Student: The target is Cu-Zn superoxide dismutase from Diabrotica: MIKIALCAAILAIAYAEEGTVYLFDPTGKSGVSGNVRFLKLPNGINVVGEIRGLTPGKHGFHIHQEGNISPSCLAAGGHFNPFAKHHGGPDDADRHVGDLGNIEADKNGVALIDFHDNKISFEGKTSIFGRSVVVHEKVDDLGKGGHPDSLKTGNAGGRLACGVVGVVSVML

The starting design is a 67-residue minibinder: SKEEEFIRNLILTAFFLLPRYRYEGREAIEEAGGEPTEEAIQAFVATQSDKFRSDAKANIEQFRAAQ

Folding the sequences together gives this model.
């Protein structure tokens, strides 16, 4: 009994049911901030939240490889791309795992976020935990912009705010 | 406080990442043509854990400066 309980505790796999990110501008200059939650579903993840302080219109919204927001979100690195694909839109077969497309800010600078994605996950090679979410200055052209950077970054420009995806709760 | 919650979230996430670091270590070693011994995997895990800790320190400093 004690050996079995000890082995079960050692082999217990924590299952995250919810992730969270607090996005802010590490430089303080953009005035952009927000909160986004990641809710585990049987067939993907719902991404739900709000980002404020944006210029009206579309802004690139991506998961980046590294969980480092310094100095101005630059240490977050490139898009999370574990399968070595090109940049695309969220509905493209050829996309980075981190390619979540655009969010849209209203006239008050508020982007409400509520979409489903089936490429990101909480486990394995596509796990987003410990990585960064970055909201960008410009619209993501979804790999279709004809710009030199379209297949790499979507030509979405600078990084306005970012945060590290963390675990909210676990099931043991 | 918001800072305590921020730090607690980083700590919880660090523990959750350990199985991923082992998985990534096994794959990295095999891709390099090596044998994924427990010693080699644990060396990779130690490196990734040190990186996460260093990144977390930088992130906490950025969070504090932005408050």
């Amino acid at each position: 009994m004690i050996k079995i309980a000890l082995c079960a505790a050692i082999l217990a796999i924590a299952y995250a049911e919810e992730g969270t990110v607090y996005l802010f501008d590490p430089t303080g200059k953009s005035g952009v901030s927000g909160n986004v939650r990641f809710l585990k579903l049987p067939n993907g993840i719902n991404v739900v939240g709000e980002i404020r302080g944006l210029t009206p219109g579309k802004h690139g919204f991506h998961i980046h490889q590294e969980g480092n927001i310094s100095p101005s979100c630059l240490a977050a690195g490139g898009h999370f791309n574990p399968f070595a694909k090109h940049h695309g839109g969220p509905d493209d077969a050829d996309r980075h795992v981190g390619d979540l497309g655009n969010i849209e800010a209203d006239k008050n600078g508020v982007a409400l976020i509520d979409f489903h994605d089936n490429k990101i996950s909480f486990e394995g090679k596509t796990s987003i935990f410990g990585r960064s979410v970055v909201v960008h200055e410009k619209v993501d052209d979804l790999g279709k912009g004809g710009h030199p950077d379209s297949l790499k970054t979507g030509n979405a420009g600078g990084r306005l705010a970012c945060g590290v995806v963390g675990v909210v709760s676990v099931m043991l | 406080s918001k800072e305590e919650e921020f730090i607690r979230n980083l700590i919880l996430t660090a523990f959750f990442l350990l199985p991923r670091y082992r998985y990534e270590g096994r794959e990295a070693i095999e891709e390099a043509g090596g044998e994924p011994t427990e010693e080699a995997i644990q060396a990779f895990v130690a490196t990734q854990s040190d990186k996460f800790r260093s990144d977390a320190k930088a992130n906490i400093e950025q969070f504090r400066a932005a408050q």

How does it sit?

Tutor: The structures and outcomes here are computed predictions, unverified by measurement. In the binder's first helix, Leu12, Thr13, Phe16 and Leu17 cover a patch around target Phe129, Gly166 and Val167, while Glu24 and Glu27 form salt bridges with target Arg131 and Lys125. The second helix follows the target's Glu66–Ser70 loop and reaches its Phe24. Each mutant is compared with the best design so far, the parent sequence.

Student: What do Leu12→Gln, Thr13→Ser and Leu17→Ala do?

Tutor: They are expected to reduce affinity. The new side chains only graze the target around Phe129 and Val167, and binder Thr13's hydrogen bond to the Val167 backbone disappears. Smaller or more polar residues probably cover this greasy patch poorly.

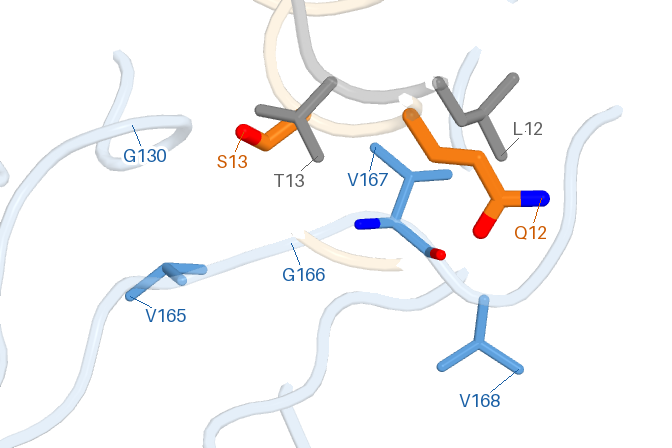
Thr13→Ser and Leu12→Gln near target Gly166 and Val167, with old side chains gray, new ones orange and target residues blue. Dashes in these pictures mark polar contacts in a single prediction; the description keeps to bonds found in a majority of the models.

Student: And Pro19→Glu with Asp55→Val?

Tutor: That pair is expected to reduce affinity sharply. Position 19 has no lasting contact either way. Val55 still touches target Asn68 but cannot keep aspartate's hydrogen bond, and binder Lys51 loses its salt bridge to target Glu66.

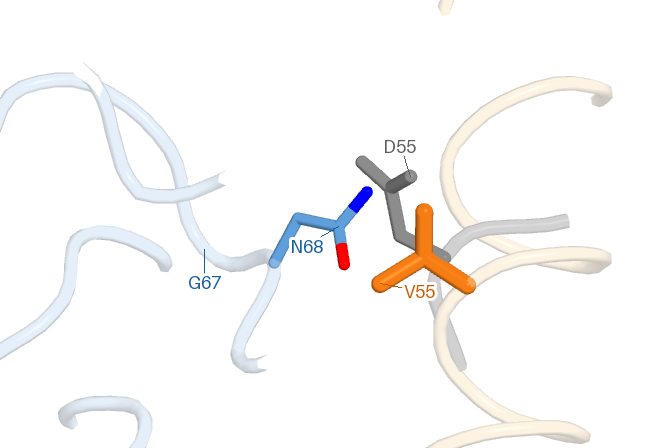
Asp55→Val beside target Gly67 and Asn68.

Student: What about Phe16→Tyr and Asn59→Ser?

Tutor: Reduced affinity is expected. Tyr16 adds a hydrogen bond to the target backbone at Phe122. However, Asn59 bonds to the backbone of target Gly67 and Ile69, whereas the shorter serine reaches only Ile69. Either mutation could be responsible.

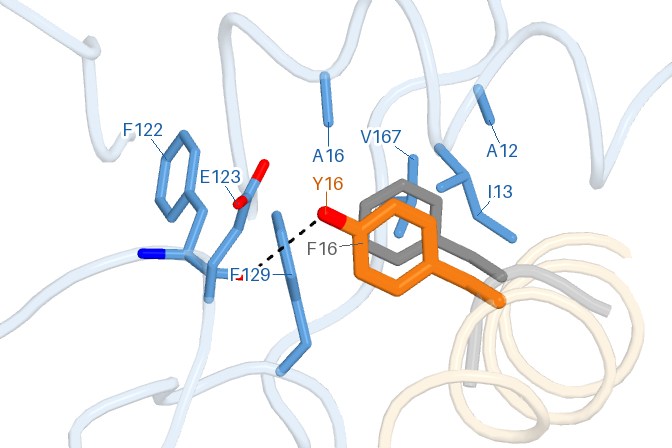
Phe16→Tyr among target Phe122, Phe129 and Val167.

Student: Glu24→Asn with Asp55→Tyr?

Tutor: This mutant is expected to reduce affinity greatly. Its placement is too uncertain to read contacts, but it replaces the acidic side chains that engage target Arg131 and Asn68.

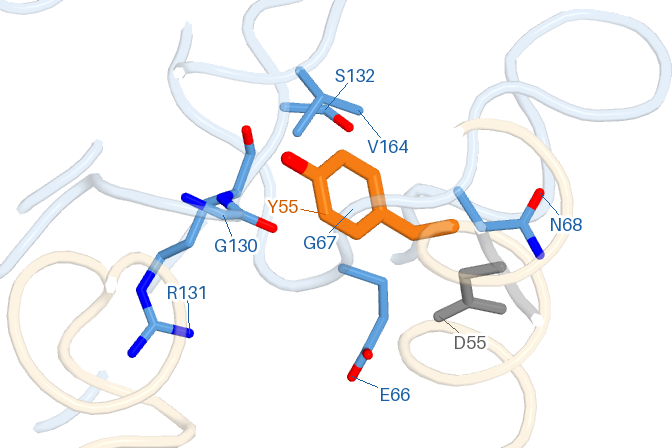
Asp55→Tyr, overlaid on the parent's pose, near target Glu66 and Asn68.

Student: How do Pro19→Glu and Asp50→Glu fare?

Tutor: They are expected to enhance affinity, and both enter the parent sequence. Neither position holds a target contact before or after, so contacts offer little explanation. Glutamate suits helices better than proline or aspartate and may steady the binder.

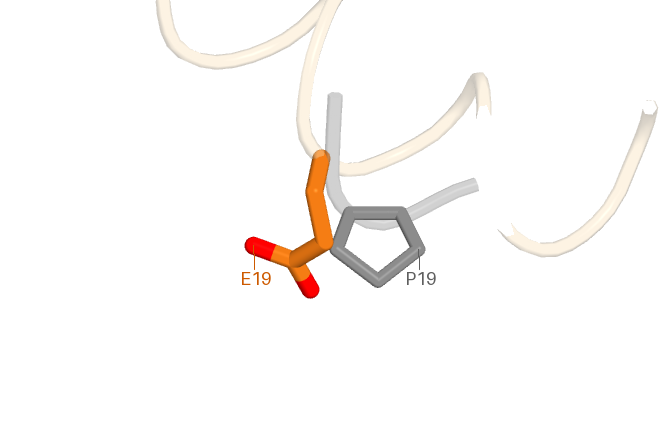
Pro19→Glu, with no target residue near enough to draw.

Student: What follows from Glu5→Tyr, Phe16→Glu and Arg20→Phe?

Tutor: A large reduction in affinity is expected. Glu16 puts charge against hydrophobic target Phe129 and Val167, which is probably costly. Phe20 lacks arginine's hydrogen bond to the Phe129 backbone, binder Glu24 loses its salt bridge, and Tyr5 merely brushes target Thr20.

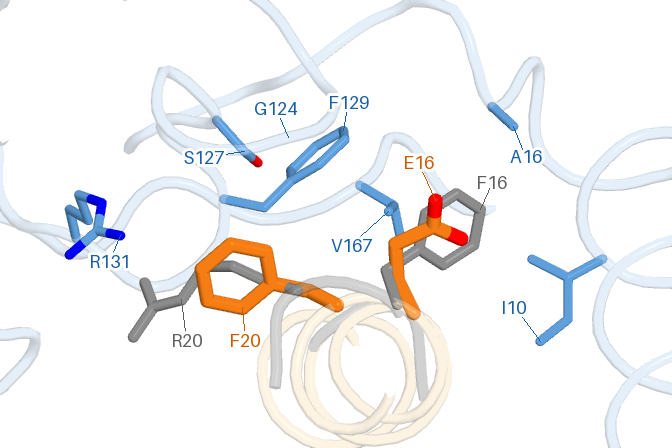
Phe16→Glu and Arg20→Phe near target Ser127, Phe129 and Val167.

Student: And Asp55→Val alone?

Tutor: By itself it is expected to reduce affinity sharply. Valine stays against target Asn68 without the hydrogen bond. That polar link seems to outweigh any repulsion between aspartate and nearby target Glu66.

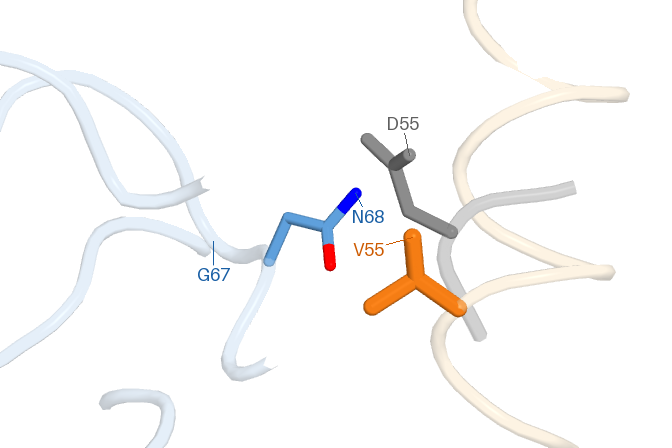
Asp55→Val facing target Gly67 and Asn68.

Student: Gln62→Lys?

Tutor: Lysine is expected to reduce affinity. It keeps glutamine's contacts with target Pro26, Ile69 and Ser70 and adds Pro71, while binder Leu12 slips off target Val167. The local contacts give no clear reason.

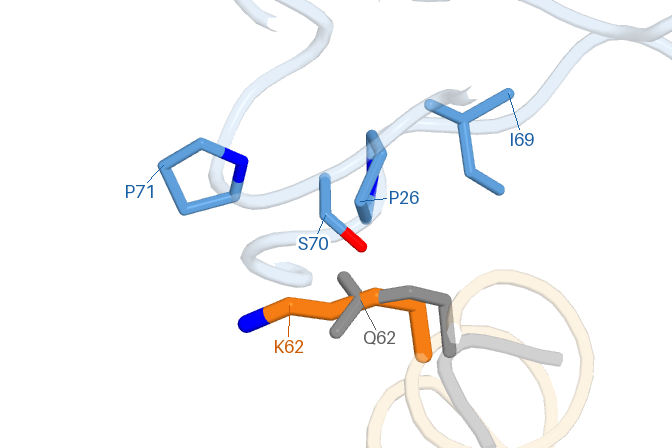
Gln62→Lys among target Pro26, Ile69, Ser70 and Pro71.

Student: What of Asn9→Ile, Leu12→Phe and Lys51→His?

Tutor: Together they are expected to reduce affinity greatly. Ile9 gains contact with target Thr20 and Gly166, but Phe12 scarcely reaches target Val167, where leucine rests, and His51 gives up the salt bridge to target Glu66. The losses apparently dominate.

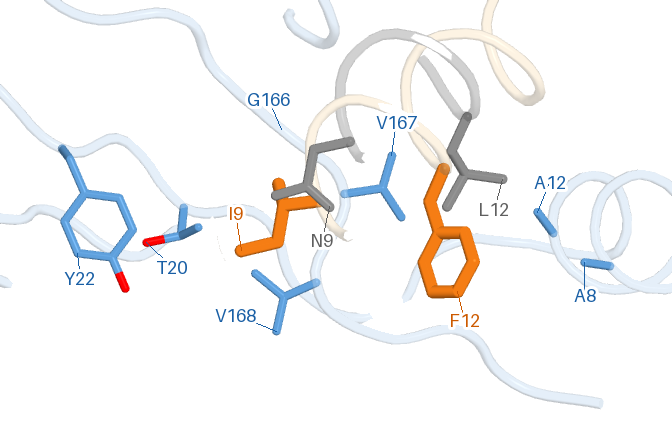
Asn9→Ile and Leu12→Phe near target Thr20, Gly166 and Val167.

Student: Leu17→Val with Glu27→Lys?

Tutor: Affinity is expected to be reduced. The shorter Val17 only skims target Phe129 and Gly130, which leucine covers. Reversing the charge at position 27 also removes the salt bridge to target Lys125.

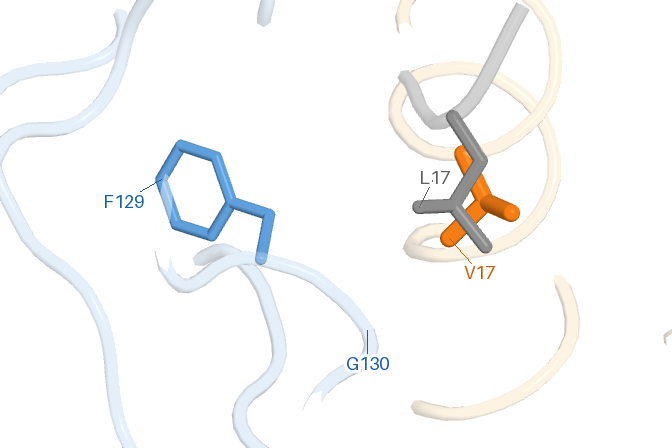
Leu17→Val beside target Phe129 and Gly130.

Student: What does Phe16→Val do?

Tutor: It is expected to enhance affinity, and joins the parent sequence. Valine keeps contact with target Phe129 and Val167 while shedding the ring's contacts with target Ala12, Ile13 and Ala16. A compact hydrophobic group may simply fit more comfortably.

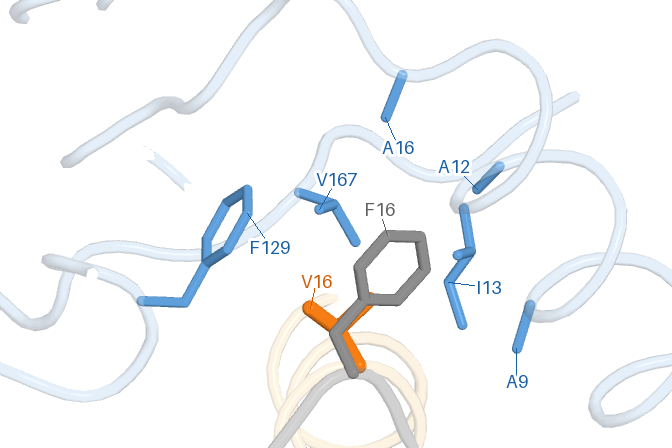
Phe16→Val among target Ala12, Ile13, Phe129 and Val167.

Student: Ile7→Thr, Asp55→Val and Ala58→Asn?

Tutor: These are expected to reduce affinity steeply. Position 7 stays off the target, and position 58 loses only glancing contacts. Val55 again lacks the hydrogen bond to target Asn68, the likeliest cause given its effect alone.

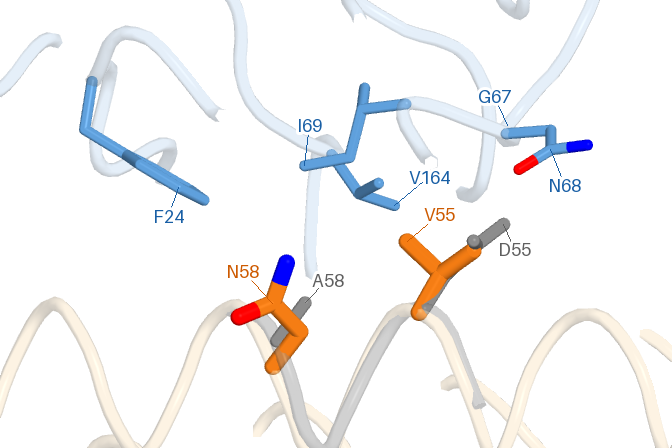
Asp55→Val and Ala58→Asn near target Asn68 and Ile69, with the parent overlaid on the mutant's pose.

Student: And Asp55→Val with Ala56→Ser?

Tutor: Greatly reduced affinity is expected here too. Ser56, like alanine, makes no stable target contact, so its hydroxyl does not replace the missing bond to target Asn68.

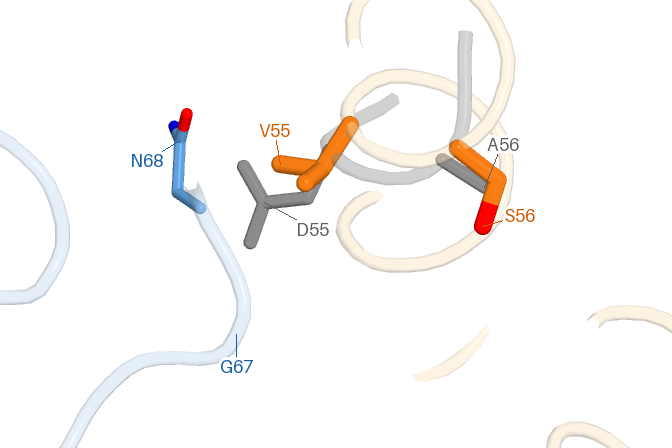
Asp55→Val and Ala56→Ser beside target Gly67 and Asn68.

Student: How about Asn9→Tyr, Phe15→Leu and Ala58→Leu?

Tutor: The combination is expected to enhance affinity and becomes the parent sequence. Position 9 trades a hydrogen bond to the target backbone at Ser169 for bonds at Thr20, Val164 and Gly166, and lies against Thr20, Gly166 and Val167. Leu15 gives up phenylalanine's contact with target Ala9, and Leu58 remains peripheral. Tyrosine plausibly anchors the helix to the target's strands, though no mutant isolates it.

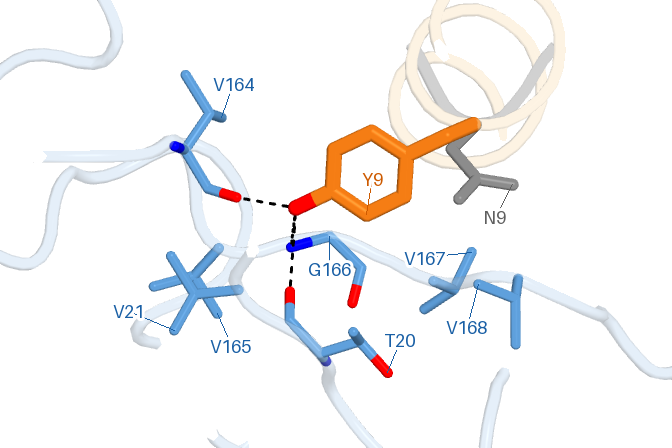
Asn9→Tyr near target Thr20, Val164 and Gly166.

Student: Arg8→Gly, Phe52→Met and Phe63→Leu?

Tutor: They are expected to reduce affinity severely. No reliable binding arrangement emerges, so explanations are tentative. Arg8 and Phe52 hardly meet the target in the parent, but glycine may loosen the helix, and Leu63 lacks the ring that rests on target Phe24.

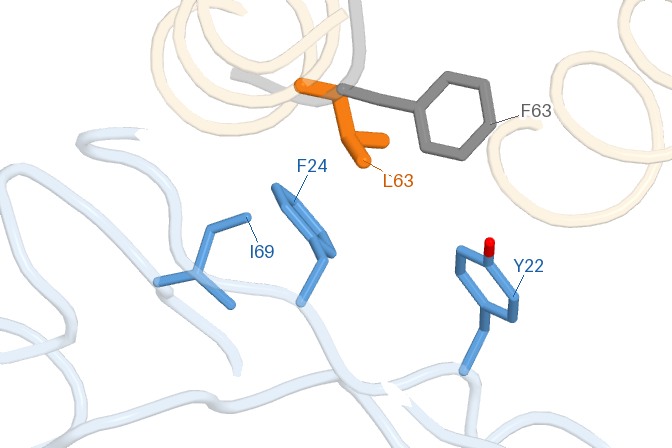
Phe63→Leu near target Tyr22, Phe24 and Ile69.

Student: What about Tyr23→Trp and Glu24→Arg?

Tutor: This pair is expected to reduce affinity greatly. Trp23 loses tyrosine's contacts with target Gly124 and Lys125. Arg24 cannot keep the salt bridge to target Arg131 and may repel it.

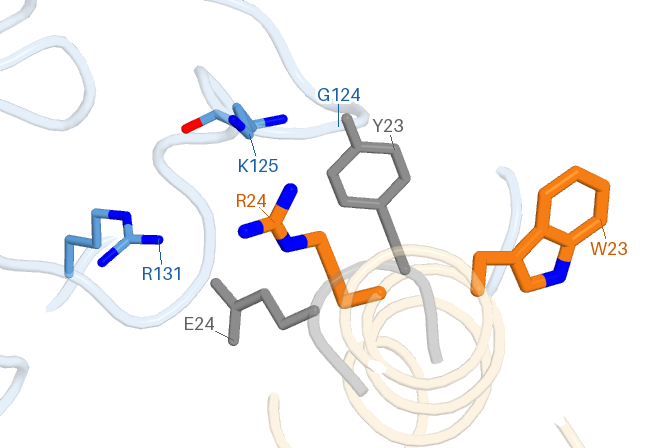
Glu24→Arg and Tyr23→Trp near target Gly124, Lys125 and Arg131.

Student: Which design is best overall?

Tutor: The one carrying Asn9→Tyr, Phe15→Leu, Phe16→Val, Pro19→Glu, Asp50→Glu and Ala58→Leu. Together these are expected to enhance affinity greatly over the start, and the interface is predicted with confidence.

Its sequence is: SKEEEFIRYLILTALVLLERYRYEGREAIEEAGGEPTEEAIQAFVATQSEKFRSDAKLNIEQFRAAQ

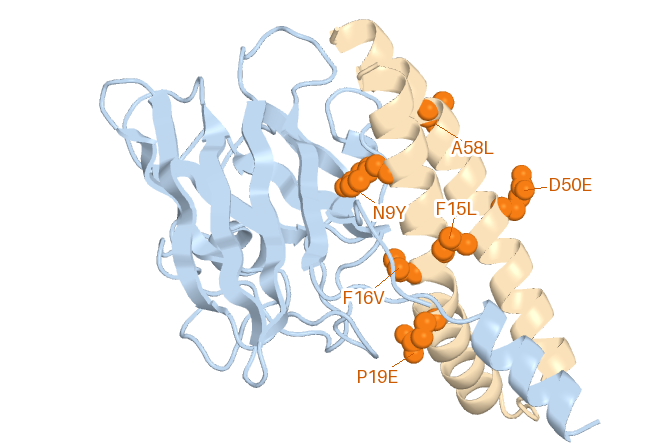
The final complex, with the target pale blue, the binder pale orange and side chains that differ from the start as orange spheres.

Student: So what does this target want from a binder?

Tutor: The predictions favor a hydrophobic center with matched polar edges. On the first helix, that means compact Val16 and longer Leu17 against target Phe129, with Tyr9, Thr13 and Arg20 hydrogen bonding to the target backbone. Binder Tyr23 rests on the target's Gly124–Lys125 loop, and acidic residues at 24 and 27 pair with target Arg131 and Lys125.

On the second helix, they favor positive Lys51 and hydrogen-bonding Asp55 and Asn59 along the target's Glu66–Ser70 loop, neutral Gln62 beside them, and aromatic Phe63 against target Phe24.

They disfavor valine at 55, lysine at 62, charge or lost coverage in the hydrophobic center, and reversed salt bridges. Only positions 16, 55 and 62 are mutated alone, so the other preferences are less certain.